A nanobody against a viral terminase

The target is a terminase from a viral metagenome, possibly a single domain of the protein. The nanobody covers a mostly helical surface, where methionines and phenylalanines lie among charged side chains, and reaches a loop alongside it.

Target sequence: MKLTNGEIFEAKMALDKLIEKELPVLTSYKLAQIGLKINEQAGIIENVRNGLIRKYGEKDKDNPQGLRVKEGTENFTKFVEEFNELMMQEVEVVIEKIEIPAGELTIEPKTLMPLVKLIEVK

Starting nanobody: QVQLQESGGGLVQAGGSLRLSCAVSGSISSLNRMDWYRQAPGKQRELVASLIMYSFEFYADSVKGRFTITRDNAKNTVYLQMNSLKPEDTAVYYCHAKRYPRGSSSESDDYWGQGTQVTVSS

Backbone model:
């Protein structure tokens, strides 16, 4: 299926919450398989993001071990432009949408929303 | 520093239309997810519509086909077009946004507007 990197980024955060739930073993196995594919692409996104932070960031007074791209600067504008270009890219991900019985899962709409292409609750 | 300010709420007859606006102070381009929530009296706040970047649109079942979320970066504004309004659409509508982390910390920033009242009379 085709997903943008922005969709993958949001889906990863939602899957991390789902994995904490107690689910039947077959359902957990299917979610873990989806999670592996999503995490692979999410790792690439994070690596590129970290590269952009190193390129455009400066020492963070509130976190001396890290960097931060300062809002209101030319570097912030460049960071946003380059990162948004990455996030708008479409990626082909080899994932089959899975079905989870409604009785197996209680999930908030805000958590389910990024997963509607990956998971159907019926 | 991002601030969100809603406008366009009001009183409208059932079957009518309204367009809500969410003005963004700061860089709208740095916001990777824009949402509209609503809260009716005595009910929990619920997700109405979401836009991830420019491509992924989500709508709650209760508003699907009637509401449309859009963003206009040139005007620094997010819109919710609400058509075929019903009395059950009566609520305070809130704009919400997420910004991708721009520092070594992985935390996303969340921003909320103060809300705008929509009242649909029969």
């Amino acid at each position: 299926m085709k997903l943008t990197n922005g969709e993958i980024f949001e889906a990863k955060m939602a899957l991390d919450k789902l994995i904490e739930k107690e689910l039947p073993v077959l359902t957990s196995y299917k979610l873990a398989q989806i999670g592996l594919k999503i995490n692979e692409q999410a790792g690439i996104i994070e690596n590129v993001r970290n590269g952009l932070i190193r390129k455009y960031g400066e020492k963070d007074k509130d976190n001396p071990q890290g960097l931060r791209v300062k809002e209101g600067t030319e570097n912030f504008t460049k960071f946003v432009e380059e990162f948004n270009e990455l996030m708008m890219q479409e990626v082909e991900v080899v994932i089959e949408k899975i079905e989870i019985p409604a009785g197996e899962l209680t999930i908030e709409p805000k958590t389910l929303m990024p997963l509607v292409k990956l998971i159907e609750v019926k | 520093q991002v601030q969100l300010q809603e406008s366009g709420g009001g009183l409208v007859q059932a079957g009518g239309s309204l367009r809500l606006s969410c003005a963004v102070s700061g860089s709208i381009s740095s916001l990777n997810r824009m949402d509209w929530y609503r809260q009716a009296p005595g009910k929990q706040r619920e997700l109405v519509a979401s836009l991830i970047m420019y491509s992924f649109e989500f709508y709650a079942d209760s508003v699907k086909g009637r509401f449309t979320i859009t963003r206009d970066n040139a005007k620094n504004t997010v819109y919710l077009q609400m058509n075929s309004l019903k009395p059950e659409d009566t609520a305070v509508y809130y704009c919400h946004a997420k910004r991708y982390p721009r520092g070594s910390s992985s935390e996303s920033d969340d921003y909320w507007g103060q809300g705008t009242q929509v009242t649909v009379s029969s």

Numbering runs sequentially along each chain rather than following an antibody scheme. Structures and outcomes are both computed, not measured, so every verdict on binding is a prediction drawn from a modelled interface.

At the start, the binder's CDR1 touches target E10, F76, V80 and N84, and its CDR2 lies across target M87, M88, M113 and V116. CDR3 reaches target F9, F79 and F83 and runs along the loop from G66 to E71. All mutations are in the binder, and each mutant is built on and compared with the template, meaning the best design so far.

Mutant 1. Following R102M, the complex with the target is predicted to be more stable. This CDR3 arginine packs on target F76 and F79 but sits near the like charge of target R68. Methionine keeps the packing and the backbone hydrogen bond to target V69, and trades a second hydrogen bond to V69 for packing against it. A neutral, flexible chain probably suits this greasy spot while relieving the repulsion. The mutant becomes the template.

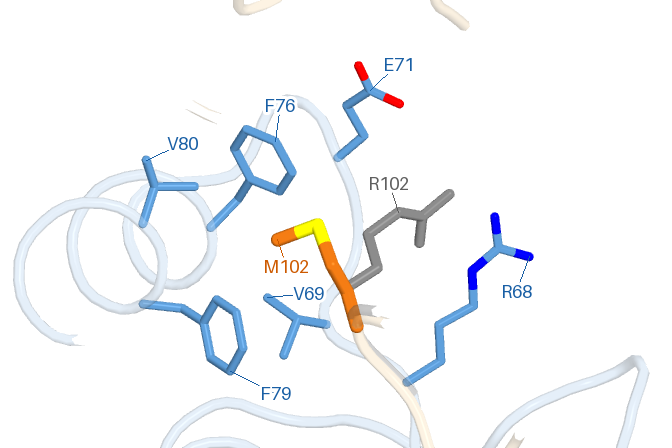
R102M near target R68, V69, F76 and F79, with the old side chain gray, the new one orange and target residues blue. These views use one predicted model apiece and draw its polar contacts as dashes; a bond that most other predictions lack is treated as absent in the text.

Mutant 2. From what the model says, G103F likely diminishes binding greatly. The CDR3 glycine hydrogen-bonds through its backbone to target R49, whereas phenylalanine packs on target R68 instead. Binder M102 and S104 also lose their backbone pairing with target V69 and L67. Glycine may allow a loop shape that a bulky residue cannot hold. The template stays.

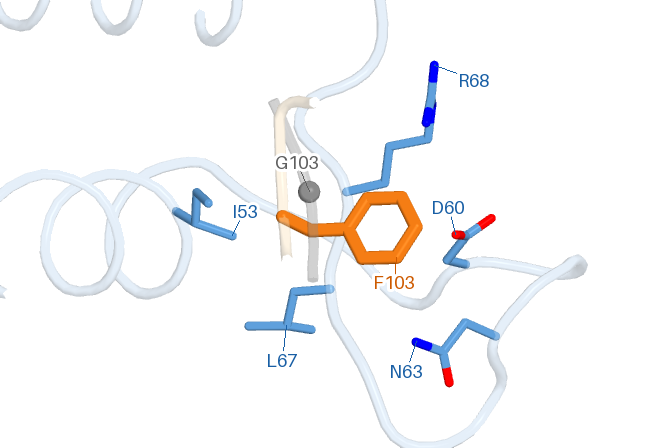
G103F with target I53, L67 and R68.

Mutant 3. Predicted binding after F58V is improved. Both side chains at this CDR2 position pack on target M113 and V116, so a small hydrophobic residue can reach the patch. Binder R33, S50 and I52 actually stop packing on M113, and the contacts do not explain the gain. V58 joins M102 in the template.

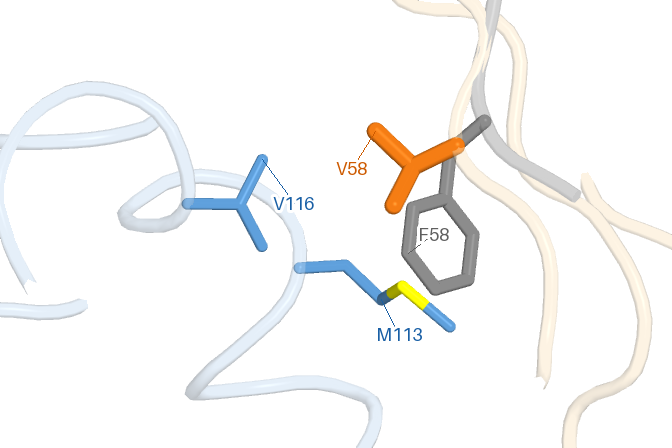
F58V beside target M113 and V116.

Mutant 4. Relative to the template, M53K, Y100R and S104G together make the predicted interaction much weaker. The model finds no reliable placement for this mutant. In the template, M53 of CDR2 packs on target M87, while in CDR3, Y100 lies against target F9, F79, F83 and N84, and S104 hydrogen-bonds to target L67. Two new positive charges facing largely hydrophobic surface are a plausible cause, but the three effects cannot be separated. None is kept.

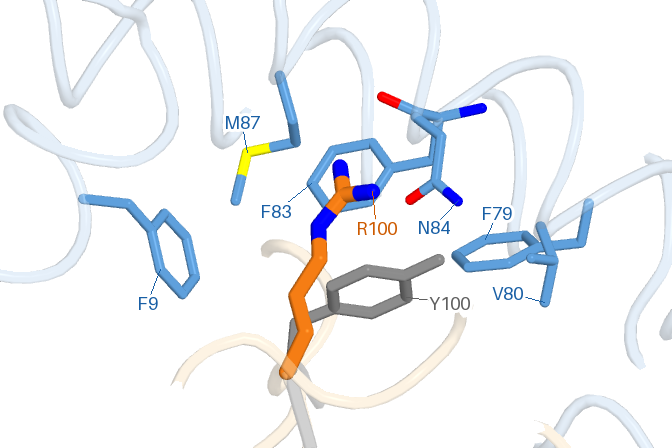
Y100R, laid onto the template's pose, with target F9, F79, F83 and N84.

Mutant 5. S29L weakens the predicted affinity for the target. The CDR1 serine makes a backbone hydrogen bond to target N84. Leucine loses it and only grazes target V80 and N84, so its extra hydrophobic surface buys little. Elsewhere, binder M53 gains packing on target G6, but binder R99 comes close to the like charge of target R68. Serine stays.

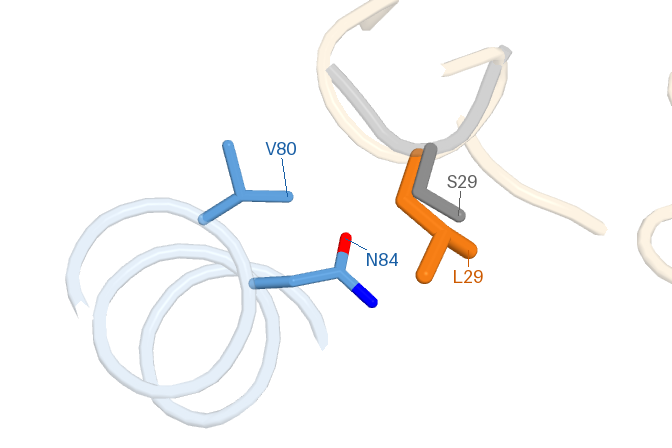
S29L beside target V80 and N84.

Mutant 6. Were the binder to take on Y54R, Y59F and S108R, the expected result would be a large loss of binding. In the template, Y54 of CDR2 packs on target M88, while Y59 of CDR2 and S108 of CDR3 only brush target M113 and M13, respectively. The mutant has no dependable pose, so there are no new contacts to read. Both arginines replace residues beside methionines, which offer no countercharge, though neither can be singled out. The template is unchanged.

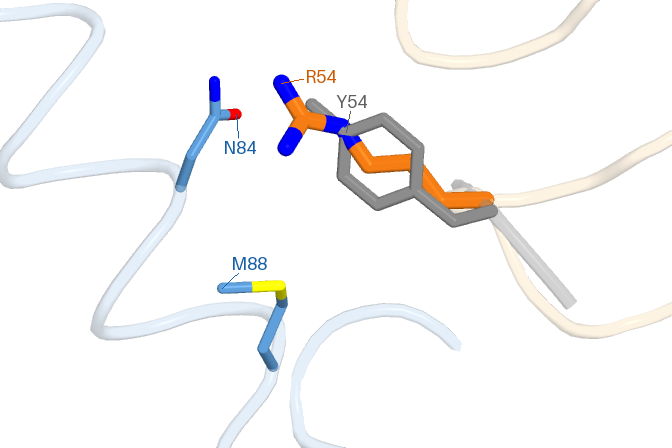
Y54R with target N84 and M88.

Mutant 7. Following S50I, I52K and Y100W, the modelled complex is less stable. In CDR2, I50 packs on target M113, which serine hardly reaches, and K52 replaces packing on target E10 and P114 with a salt bridge to E10. In CDR3, W100 keeps target F9, F83 and N84 and exchanges F79 for M87. Binder Y54 moves from target M88 toward G6, E7 and E10, binder L47 leaves M113, and binder R33 loses its own salt bridge to E10. The new ion pair may therefore just displace an existing one. All three mutations are dropped.

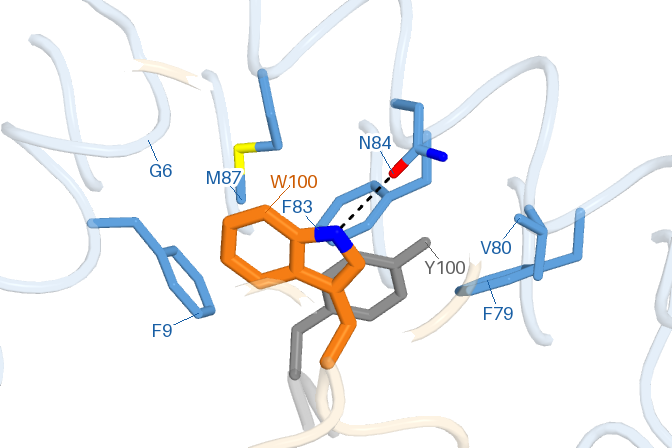
Y100W among target F9, F79, F83, N84 and M87.

Mutant 8. The model suggests that S29F diminishes binding sharply. Phenylalanine retains the backbone hydrogen bond to target N84 but adds no packing, and binder S27 loses its contact with target F76. Since leucine also fares poorly, that bond alone cannot be the explanation. More likely, a large side chain here disturbs how CDR1 sits. Serine again stays.

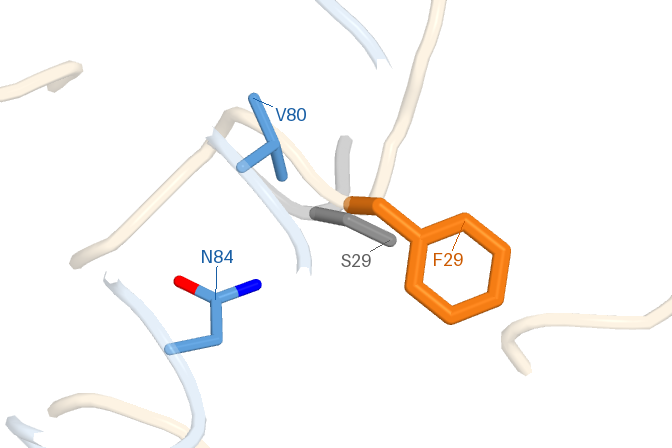
S29F beside target V80 and N84.

Mutant 9. Binding after I52Y is reduced, according to the prediction. Tyrosine packs on target E10 and P114, just as the CDR2 isoleucine does. Binder Y54 gains contact with target G6, but binder Q1 loses its hydrogen bond to target E71 and M102 stops packing on target V69. The larger ring may nudge the nanobody enough to loosen these distant contacts. Isoleucine is retained.

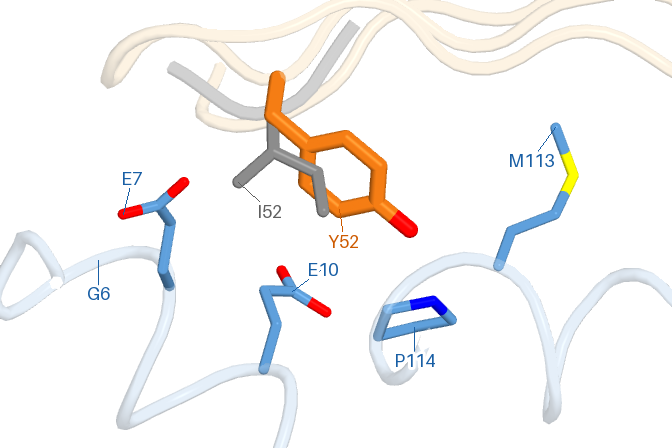
I52Y with target G6, E10, M113 and P114.

Mutant 10. Compared with the template, Y54F, V58F and M102R make the modelled interaction far weaker. F54 still packs on target M88 and adds N84, and F58 covers target M113 and V116 as valine does. R102 forms a salt bridge with target E71 but again sits near target R68 and gives up packing on V69. The pose shifts, and binder Q1, S27 and F56 lose their contacts with target E71, F76 and V116, respectively. Two of these mutations undo earlier gains, which fits the result without revealing what Y54F does. The template stands.

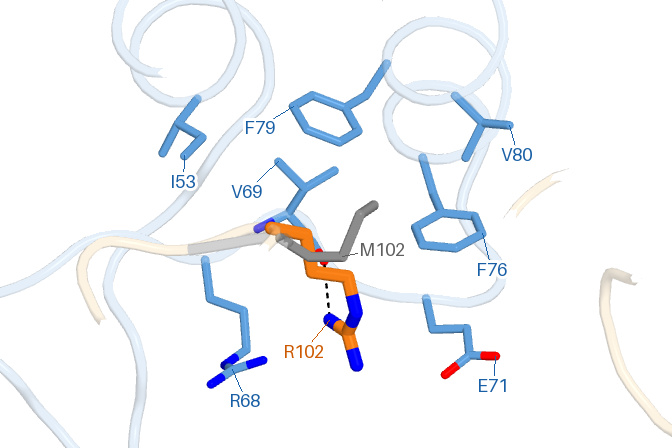
M102R near target R68, V69, E71, F76 and F79.

Mutant 11. P101R greatly weakens the computed affinity. The CDR3 proline packs on target F9 and hydrogen-bonds through its backbone to target R49, whereas the mutant cannot be placed with confidence. Arginine removes a ring that restrains the backbone and brings positive charge toward R49, and either change could be responsible. Proline stays.

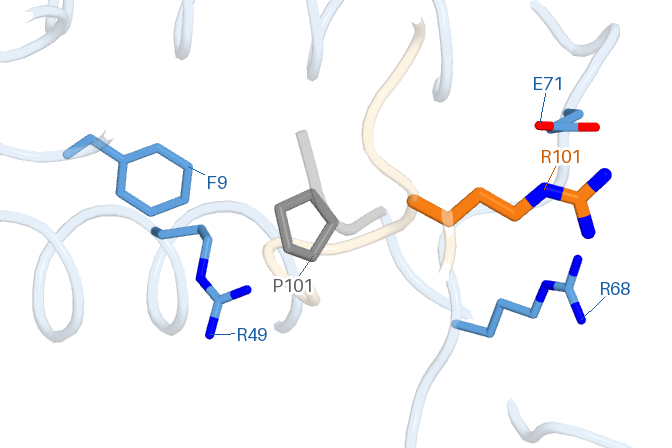
P101R with target F9, R49, R68 and E71.

Mutant 12. With G26A, Y54R and F56I, the binder would be expected to suffer a large loss of binding. Position 26 in CDR1 only skims target E71 before and after, and R54 still packs on target M88. In CDR2, F56 spans target E7, V116 and K117, but isoleucine reaches only E7. Binder K98 also loses its salt bridge to target E10, and binder Q1 and S27 lose their contacts with target E71 and F76. Reduced coverage at position 56 may contribute, though it is not tested alone. Nothing is carried forward.

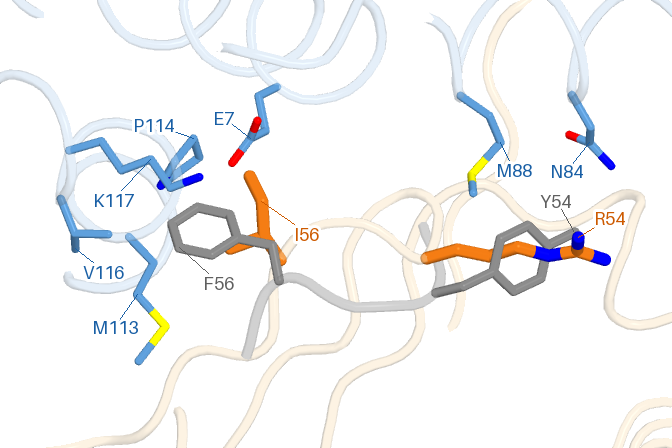
F56I and Y54R with target E7, M88, V116 and K117.

Mutant 13. Following S104K, the complex is predicted to be much less stable. The CDR3 serine packs on target G66 and hydrogen-bonds to the backbone of target L67 through both its own backbone and its side chain. Lysine makes only glancing contact with target N63, G66 and L67, and binder Q1 loses its bond to target E71. A short hydroxyl side chain apparently fits this close approach in a way that a long, charged one cannot. The template keeps serine.

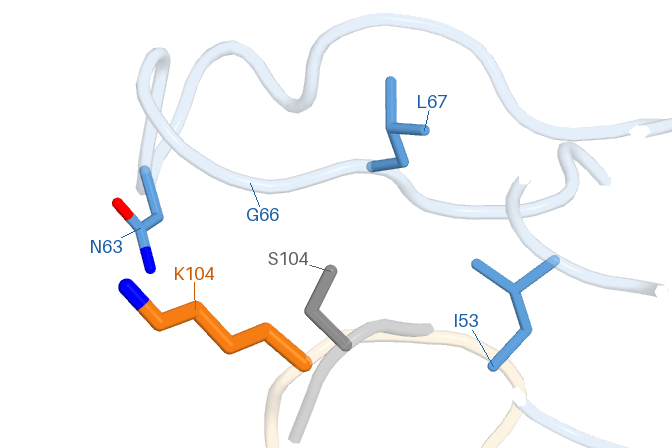
S104K beside target N63, G66 and L67.

Mutant 14. From what the model says, M53N, Y54A and V58Y together likely enhance binding. Within CDR2, N53 trades packing on target M87 for light contact in the same area, A54 gives up target M88, and Y58 keeps target M113 and V116. Binder R33 and S50 regain packing on M113 and I52 picks up target G6, while F56 leaves V116. Trimming two side chains may let CDR2 settle differently, but no single mutation can take the credit. All three enter the template.

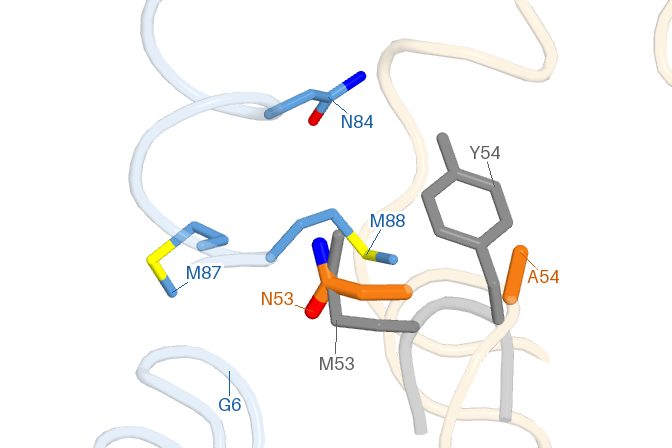
M53N and Y54A with target G6, N84, M87 and M88.

Mutant 15. Predicted binding after I52Y, F56Y and S105H is greatly reduced. In the template, I52 packs on target G6, E10 and M113, F56 packs on target E7 and K117, and S105 of CDR3 has no consistent partner. No trustworthy pose emerges for the mutant. I52Y is unfavorable alone on the previous template and may contribute here, but the other two remain unresolved. All are discarded.

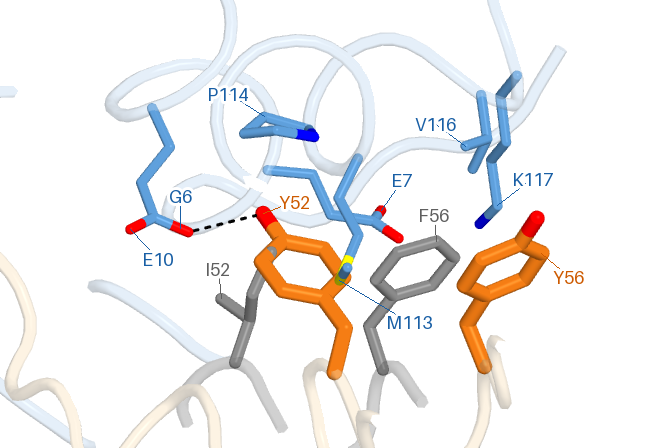
I52Y and F56Y with target G6, E7, E10, M113 and K117.

Mutant 16. Relative to the template, R33V makes the predicted interaction much weaker. The CDR1 arginine forms a salt bridge with target E10 and packs on target M113. Valine does neither, barely reaching E10. Binder L47 gains packing on target K110, but binder I52, S55 and Y100 lose contacts with target G6, M88 and M13, respectively. Both the length and the charge of arginine probably matter, and it stays.

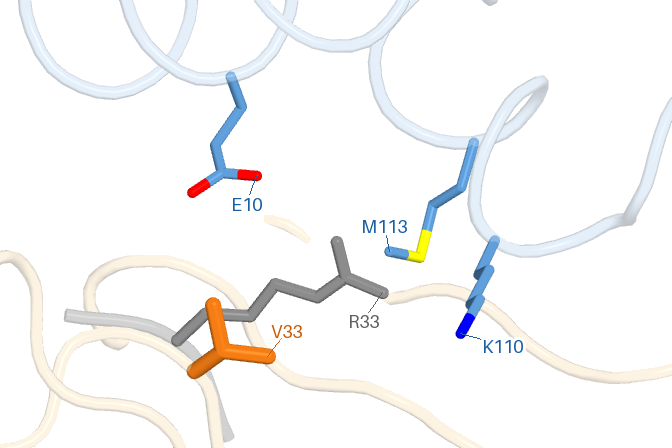
R33V near target E10, K110 and M113.

The best design overall is mutant 14, which differs from the start by M53N, Y54A, F58Y and R102M. Its interface is modelled with confidence, and it is predicted to bind far better than the starting nanobody.

Final nanobody: QVQLQESGGGLVQAGGSLRLSCAVSGSISSLNRMDWYRQAPGKQRELVASLINASFEYYADSVKGRFTITRDNAKNTVYLQMNSLKPEDTAVYYCHAKRYPMGSSSESDDYWGQGTQVTVSS

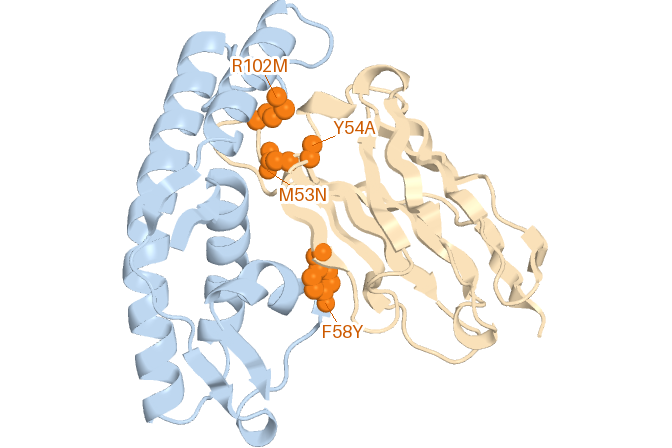
The final complex, with the target pale blue, the binder pale orange and the side chains that differ from the start as orange spheres.

For this target, the predictions favor a binder that pairs charges with the glutamates and covers the hydrophobic patches. Target E10 takes salt bridges from binder R33 and K98, and target E71 takes one from R99, although only R33 is tested directly. Binder position 102 does better with neutral methionine than with arginine against target V69, F76 and F79. Binder Y100 covers target F9, F83 and M87, and is replaced only in unfavorable combinations.

Along the target's loop and R49, the predictions favor keeping binder P101, G103 and S104, which appear to preserve the shape and backbone pairing of CDR3. Around target M113 and V116, binder position 58 accommodates valine or tyrosine, with isoleucine at 52 and phenylalanine at 56 nearby. Smaller residues at binder 53 and 54 are supported only together with Y58.

The predictions argue against bulk at binder positions 29, 52 and 103, against positive side chains at 101, 102 and 104, and against changes that cost an existing salt bridge to target E10.